# Side-chain swaps in a nanobody against a Granulibacter bethesdensis secreted protein

The site on this secreted protein from Granulibacter bethesdensis poses a problem of mixed chemistry. Its helices and short strands present methionines and other greasy side chains among glutamines and asparagine, so a binder must cover nonpolar surface while accommodating amides that need hydrogen-bond partners.

Target: MTLTRHVLPAFVAGLFSIGVAQAADAPSAIPAPTADMKAVRLAAANQLGVLEYCQSRGDISAETLDIQRKIIAMLPPPADAGEAAAEQTGKGGTVSMGGQTISIEDAAKRQQTTPTALCKQMETMLKQNMAQMNSQMNGLKK

Starting nanobody: QVQLQESGGGLVQAGGSLRLSCAASGNIFSLYDMGWYRQAPGKEREFVAAIYTGIFPFYADSVKGRFTISRDNAKNTVYLQMNSLKPEDTAVYYCASGSGLYWGQGTQVTVSS

Folding the sequences together gives this model.
């Protein structure tokens, strides 16, 4: 019998609670890979570079670069020595994350779109992220 | 503070499909790089897929061509479409953001032969 039921307790809390009874508790017993703040910083620096590449193409405004710079400034210190190189890689149009890379051009081909469309999509996503973050940081103003 | 909520796990026969969802709320880390990791009993947690900036997908070699990660920006939700499932895909699947800074509680996927 093919089980297609999505039992509410089983698909989330239930399965996951029962599952941890087998001592699959490695995430809680081993410190989370907080060393990945380096990875977060390198990814954010690369994204700044990719946005610079997009701006140099005329696809996005220079104001968008300032948004990304503000986001990077909000990341927990310290800065990583590799951030300058990650940004430089992005300026060449290469998206880099976790040791994997793809050029904007190749990503556009895979998605059956254009580099201009991806650049504009990055700008739109970044503006939405900043707006959402500003709302959270401001809280509910009285 | 980031909260990640997985759903869509379950039991499925080999060759079948499942779609996992991860709804994210909270800070900027949940919006930049979202992904999936999995841990089978007695094994180390391994990377499955991630979507960088909501646009650029990356996959582990073991799932390329079978799994697809995507994001619905309006719902702030990341999906993992898992096709051609194999018993080796049996694991607890964790949604993660910030390259592993934040984790969901996991959802069990069991692929029977």
């Amino acid at each position: 019998m093919t089980l297609t039921r999505h039992v509410l307790p089983a698909f989330v809390a239930g399965l996951f609670s029962i599952g941890v009874a087998q001592a699959a508790d490695a995430p809680s017993a081993i410190p989370a890979p907080t060393a990945d703040m380096k990875a977060v910083r390198l990814a954010a620096a690369n994204q700044l570079g990719v946005l610079e590449y997009c701006q140099s193409r005329g696809d996005i405004s220079a104001e968008t670069l300032d948004i990304q710079r503000k986001i990077i400034a909000m990341l927990p210190p310290p800065a990583d020595a590799g951030e300058a190189a990650a940004e430089q890689t992005g300026k060449g149009g290469t998206v880099s994350m976790g040791g994997q890379t793809i050029s904007i051009e190749d990503a556009a081909k895979r998605q059956q779109t254009t580099p201009t469309a991806l650049c504009k999509q990055m700008e739109t996503m970044l503006k939405q992220n900043m707006a959402q973050m500003n709302s959270q940081m401001n809280g509910l103003k009285k | 503070q980031v909260q990640l909520q997985e759903s869509g796990g379950g039991l499925v026969q080999a060759g079948g499909s499942l779609r996992l969802s991860c709804a994210a709320s909270g800070n900027i880390f949940s919006l930049y790089d979202m992904g999936w990791y999995r841990q089978a009993p007695g094994k180390e947690r391994e990377f499955v897929a991630a979507i960088y900036t909501g646009i650029f997908p990356f996959y582990a070699d073991s799932v390329k061509g079978r799994f697809t990660i995507s994001r619905d920006n309006a719902k702030n939700t990341v999906y993992l479409q898992m096709n051609s499932l194999k018993p080796e895909d049996t694991a607890v699947y964790y949604c993660a953001s910030g390259s592993g800074l934040y984790w969901g509680q996991g959802t069990q996927v069991t692929v029977s032969s």

All structures and changes in binding described here come from computation, not experiment. Residues are numbered sequentially along each chain, without an antibody numbering scheme. Each step makes swaps in the binder and is compared with the reference, the best design up to that point.

## L31T + D33P

L31T + D33P is predicted to bind more weakly and is dropped. In the reference, these CDR1 residues rest against the target's N129 and M97, respectively. The variant has no reliable pose. A shorter side chain at 31 or a proline-constrained backbone could be responsible.

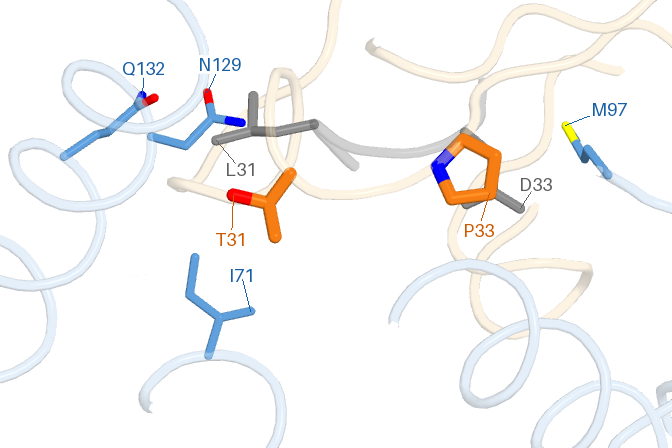
L31T + D33P laid onto the reference pose near target I71, M97, N129 and Q132, with old side chains gray, new ones orange and target residues blue. The close-ups each come from a single predicted structure, whose polar contacts are dashed; the text goes by what most predictions agree on, which may be fewer bonds.

## F29Q + I55W

With F29Q + I55W, the modelled interaction gets weaker, and the start remains the reference. Binder F29 in CDR1 only grazes target L75, while I55 in CDR2 lies against target Q121 and M122 and hydrogen-bonds to Q111 through its backbone. The variant's placement is too uncertain to implicate either swap.

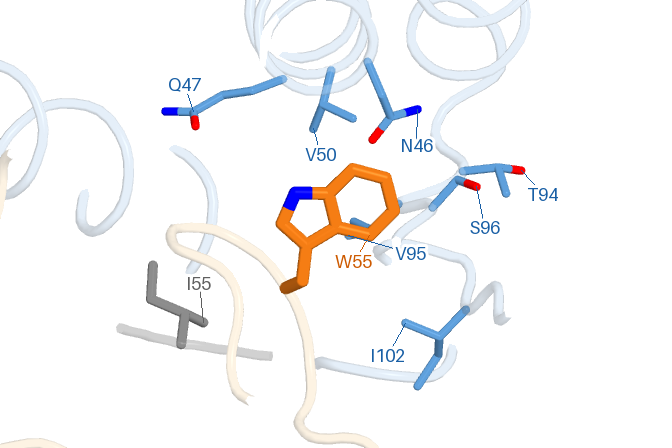
I55W laid onto the reference pose, with target Q47, V50, V95 and I102.

## T53F

T53F is computed to be favorable and becomes the reference. The CDR2 threonine touches only target Q47, whereas phenylalanine also reaches M122. The pose shifts, costing binder Y52 its hydrogen bond to the target A43 backbone, but an aromatic ring against methionine plausibly outweighs this loss.

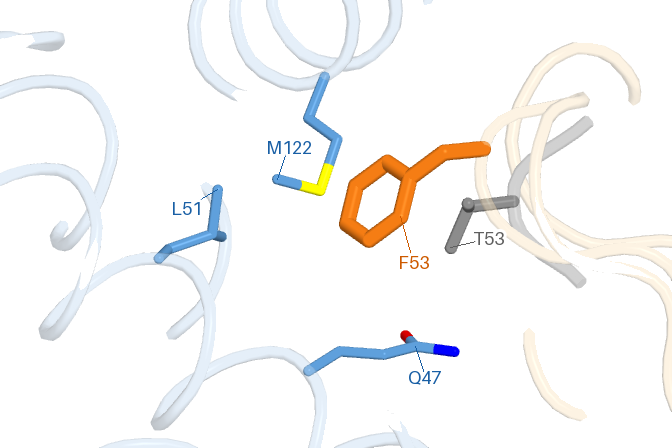
T53F with target Q47, L51 and M122.

## F29L + F53W

F29L + F53W leaves predicted binding about the same and is not kept. Leucine reaches target M130 where F29 has no steady partner, and tryptophan adds target L51, M125 and L126 to the contacts at 53. The wider coverage brings no evident gain, although the two swaps could offset each other.

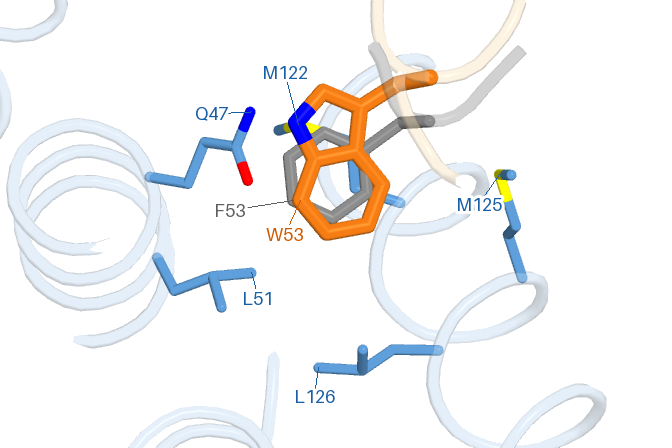
F53W with target Q47, L51, M122, M125 and L126.

## Y52W + G98F

Y52W + G98F is predicted to bind much more tightly, and both swaps are carried forward. Binder Y52 touches target M97, while tryptophan also spans V50, V95, I104 and M122. In CDR3, F98 reaches target I71 where glycine has no lasting contact. As the pose shifts, binder F53 gains target M125 and L126. Greater nonpolar burial probably explains the gain, but neither swap can be credited alone.

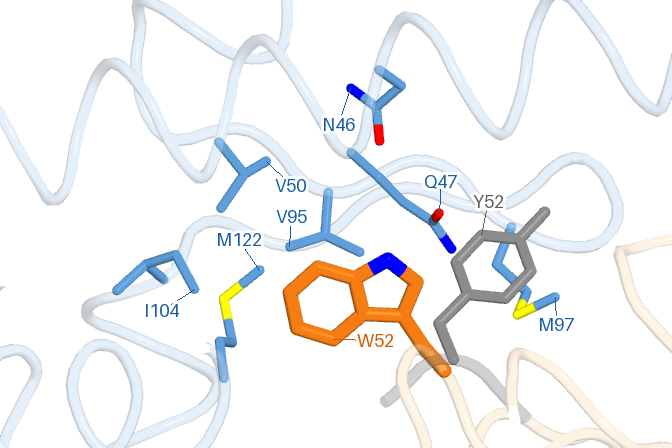
Y52W with target V50, V95, M97, I104 and M122.

## I28T + Y32N + I55V

The predicted effect of I28T + Y32N + I55V is positive, making this the new reference. Position 28 loosens its hold on target N129, Q132 and M133. Binder Y32 contacts target L126 and N129, whereas asparagine hydrogen-bonds to Q47 and Q68, pairing amide with amide. Valine at 55 keeps the backbone bond to target Q111 and trades M122 for L118. The pose also moves, bringing binder F29 onto target I67, K70 and M130, so the benefit has several possible sources.

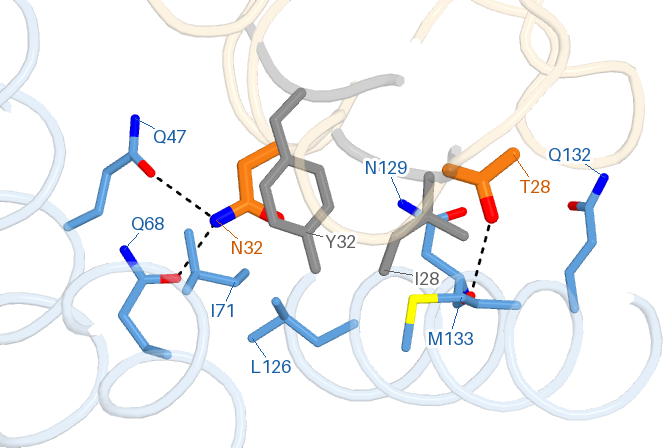
Y32N + I28T with target Q47, Q68, N129, Q132 and M133.

## F53I

F53I is predicted to be very harmful, and phenylalanine stays. Isoleucine retains target Q47 and M122 but misses M125 and L126, and the shifted pose separates binder F29 from target I67, K70 and I71. Hydrophobicity alone appears insufficient: the shorter, branched side chain lacks the ring's reach.

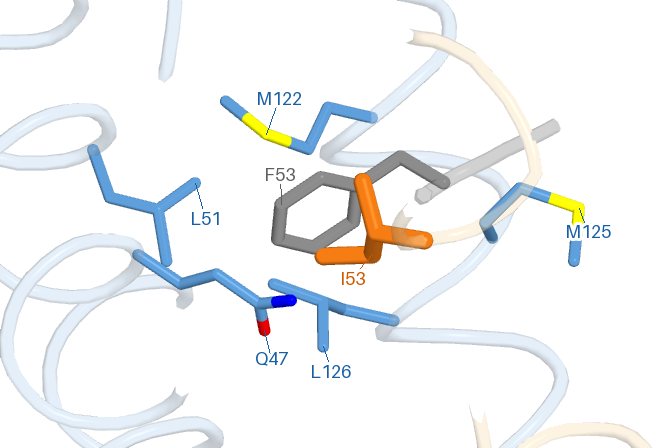
F53I with target Q47, M122, M125 and L126.

## G54S

G54S is predicted to be harmless but offers no advantage, so the reference stands. Glycine and serine both merely brush target M125, and small contact gains and losses occur elsewhere. This CDR2 position seems to have room for a hydroxyl but no use for it.

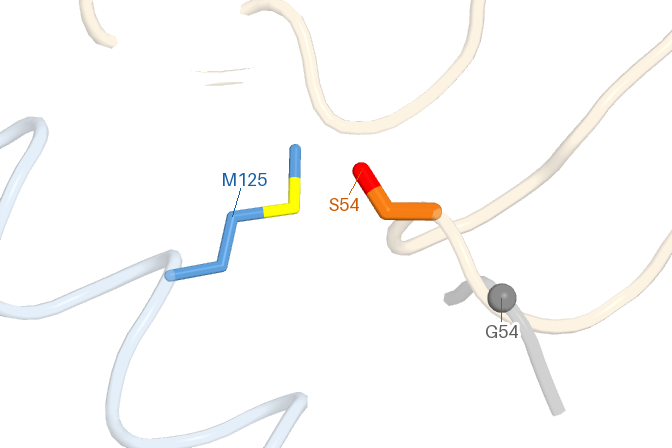
G54S beside target M125.

## W52D

The modelled interaction gets stronger with W52D, which is adopted. Tryptophan lies across target A43, Q47, V95, S96 and M97. Aspartate keeps V95 and M97 and hydrogen-bonds to Q47, against which binder N32 now also packs. A carboxylate is a good acceptor for a glutamine amide, and in this pose that pairing appears worth more than the ring's coverage.

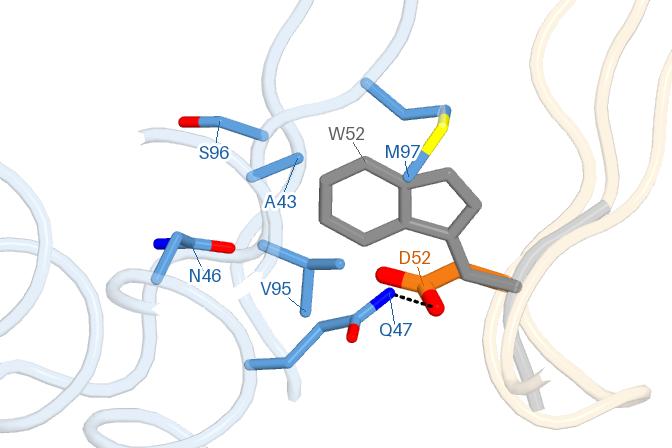
W52D with target A43, Q47, V95 and M97.

## N32Y

N32Y is computed to be strongly unfavorable and is discarded. Asparagine hydrogen-bonds to target Q47 and Q68, whereas the restored tyrosine packs only against I71. The pose shifts, and binder D33 also loses its bond to target Q47. This single reversal suggests that a compact polar residue at 32 supports the surrounding hydrogen-bond network.

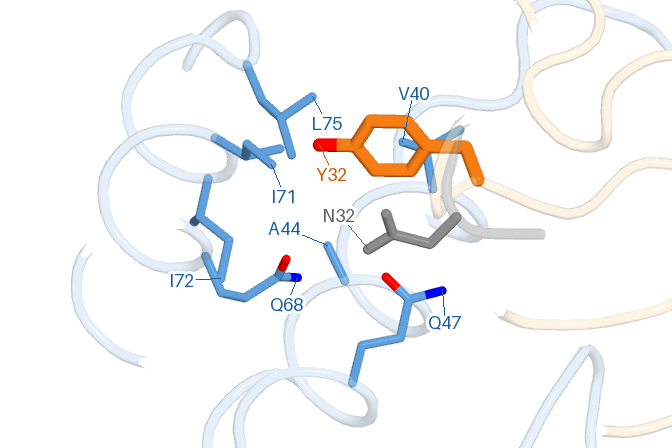
N32Y with target Q47, Q68 and I71.

## F98N

F98N makes little difference to predicted binding, and the reference keeps phenylalanine. The ring covers target V40, A44, I71 and L75, while asparagine scarcely reaches V40. A new hydrogen bond from binder framework W103 to the target T34 backbone may compensate. In this background, the ring seems dispensable.

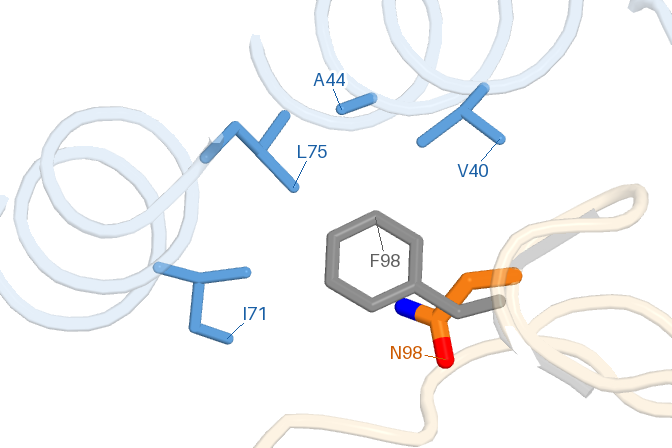
F98N with target V40, A44, I71 and L75.

## D33I + A50V + D52W

D33I + A50V + D52W is predicted to bind far more weakly and is set aside. Both aspartates give up their hydrogen bonds to target Q47 for packing contacts, while position 50 in CDR2 stays against target M97. In the altered pose, binder N32 also loses its bond to target Q68. Dismantling the polar network is a likely cause, consistent with the W52D step, though the share of each swap is unresolved.

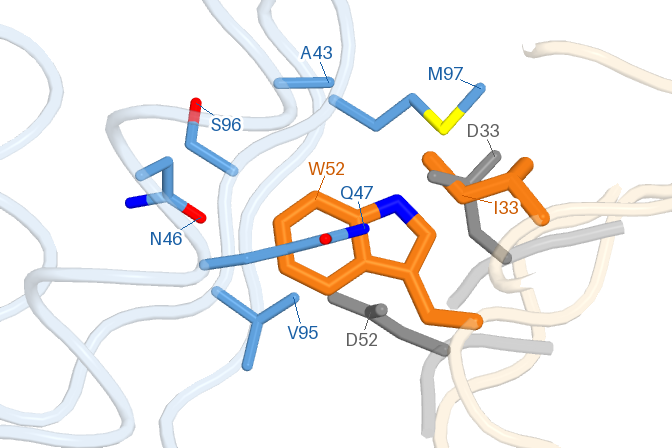
D52W + D33I with target A43, Q47, V95 and M97.

## L31D + F53A + S99A

For L31D + F53A + S99A, the predicted effect is strongly negative, and none is retained. Binder L31 and S99 in CDR3 only skim the target, but F53 sits among target Q47, V50, L51, M122, M125 and L126. Losing that ring is a plausible cause, although the combined swaps and lack of a dependable pose leave this uncertain.

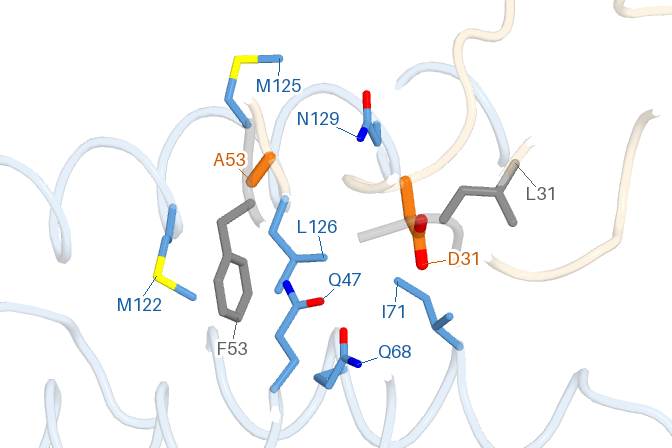
F53A + L31D with target Q47, M122, M125, L126 and N129.

## F53M

F53M weakens the modelled interaction, leaving the reference unchanged. Methionine keeps target Q47, V50 and M122 but loses L51, M125 and L126. The penalty is milder than with isoleucine, perhaps because a flexible chain adapts better, yet it still covers less than the ring.

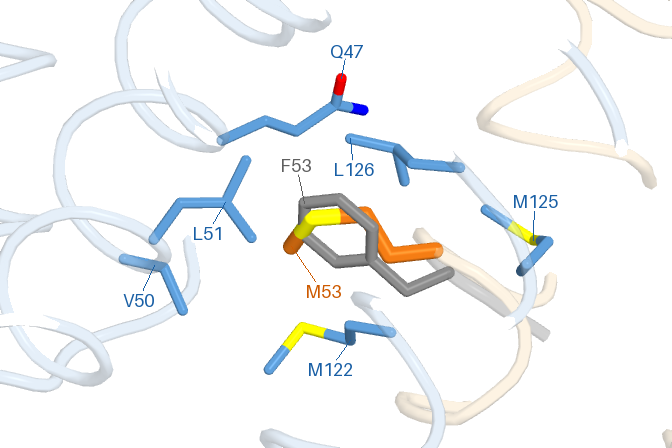
F53M with target Q47, V50, L51, M122, M125 and L126.

## L101M

L101M is computed to be neutral and is not taken forward. Both side chains pack against target M37 and V40, suggesting that either nonpolar shape suits this CDR3 position.

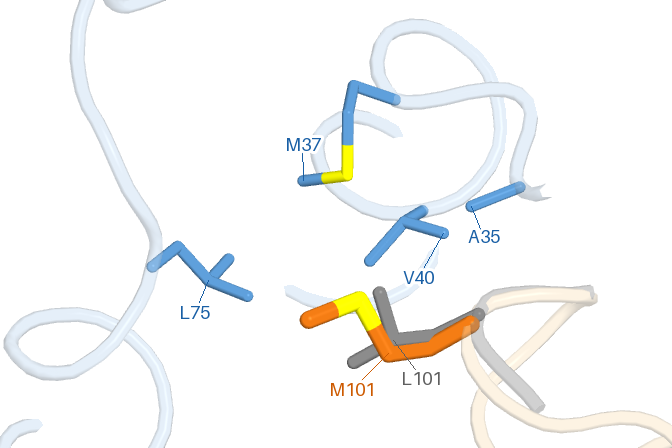
L101M with target M37 and V40.

## Final design

The best design overall is the reference established by W52D. Relative to the start, it carries I28T + Y32N + Y52D + T53F + I55V + G98F. It is predicted to bind much more tightly, with a confidently modelled interface.

Final nanobody: QVQLQESGGGLVQAGGSLRLSCAASGNTFSLNDMGWYRQAPGKEREFVAAIDFGVFPFYADSVKGRFTISRDNAKNTVYLQMNSLKPEDTAVYYCASFSGLYWGQGTQVTVSS

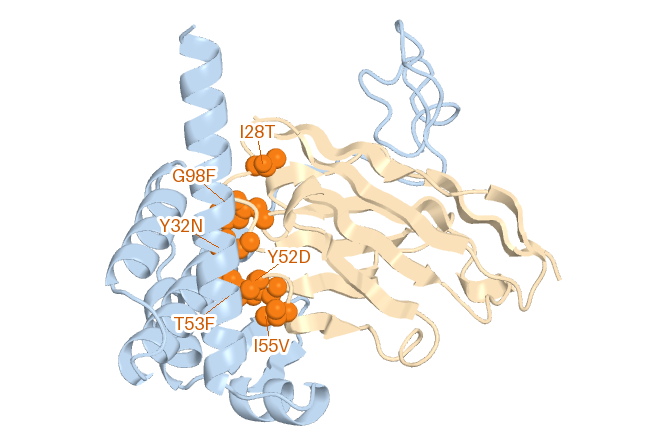
The final complex, with the target pale blue, the binder pale orange and side chains that differ from the start as orange spheres.

## What the target asks of a binder

The predictions favor an aromatic anchor beside a compact polar network. Binder position 53 needs a broad ring against target V50, L51, M122, M125 and L126. Phenylalanine serves, and tryptophan appears tolerated, though it is tried only with another swap. Next to it, binder N32, D33 and D52 hydrogen-bond to target Q47, and N32 also engages Q68. Single swaps support the choices at 32 and 52.

Nonpolar contacts surround this core, though their individual value is untested. Binder F56 and F58 cover the target strands around V95 and I102, F29 meets target I71, M74, M130 and M133, and V55 rests on target L118. Binder positions 54, 98 and 101 tolerate the alternatives tried.

In the final pose, the predictions argue against smaller or nonaromatic side chains at 53, and against bulky rings at 32 or 52 that trade hydrogen bonds to target Q47 for packing.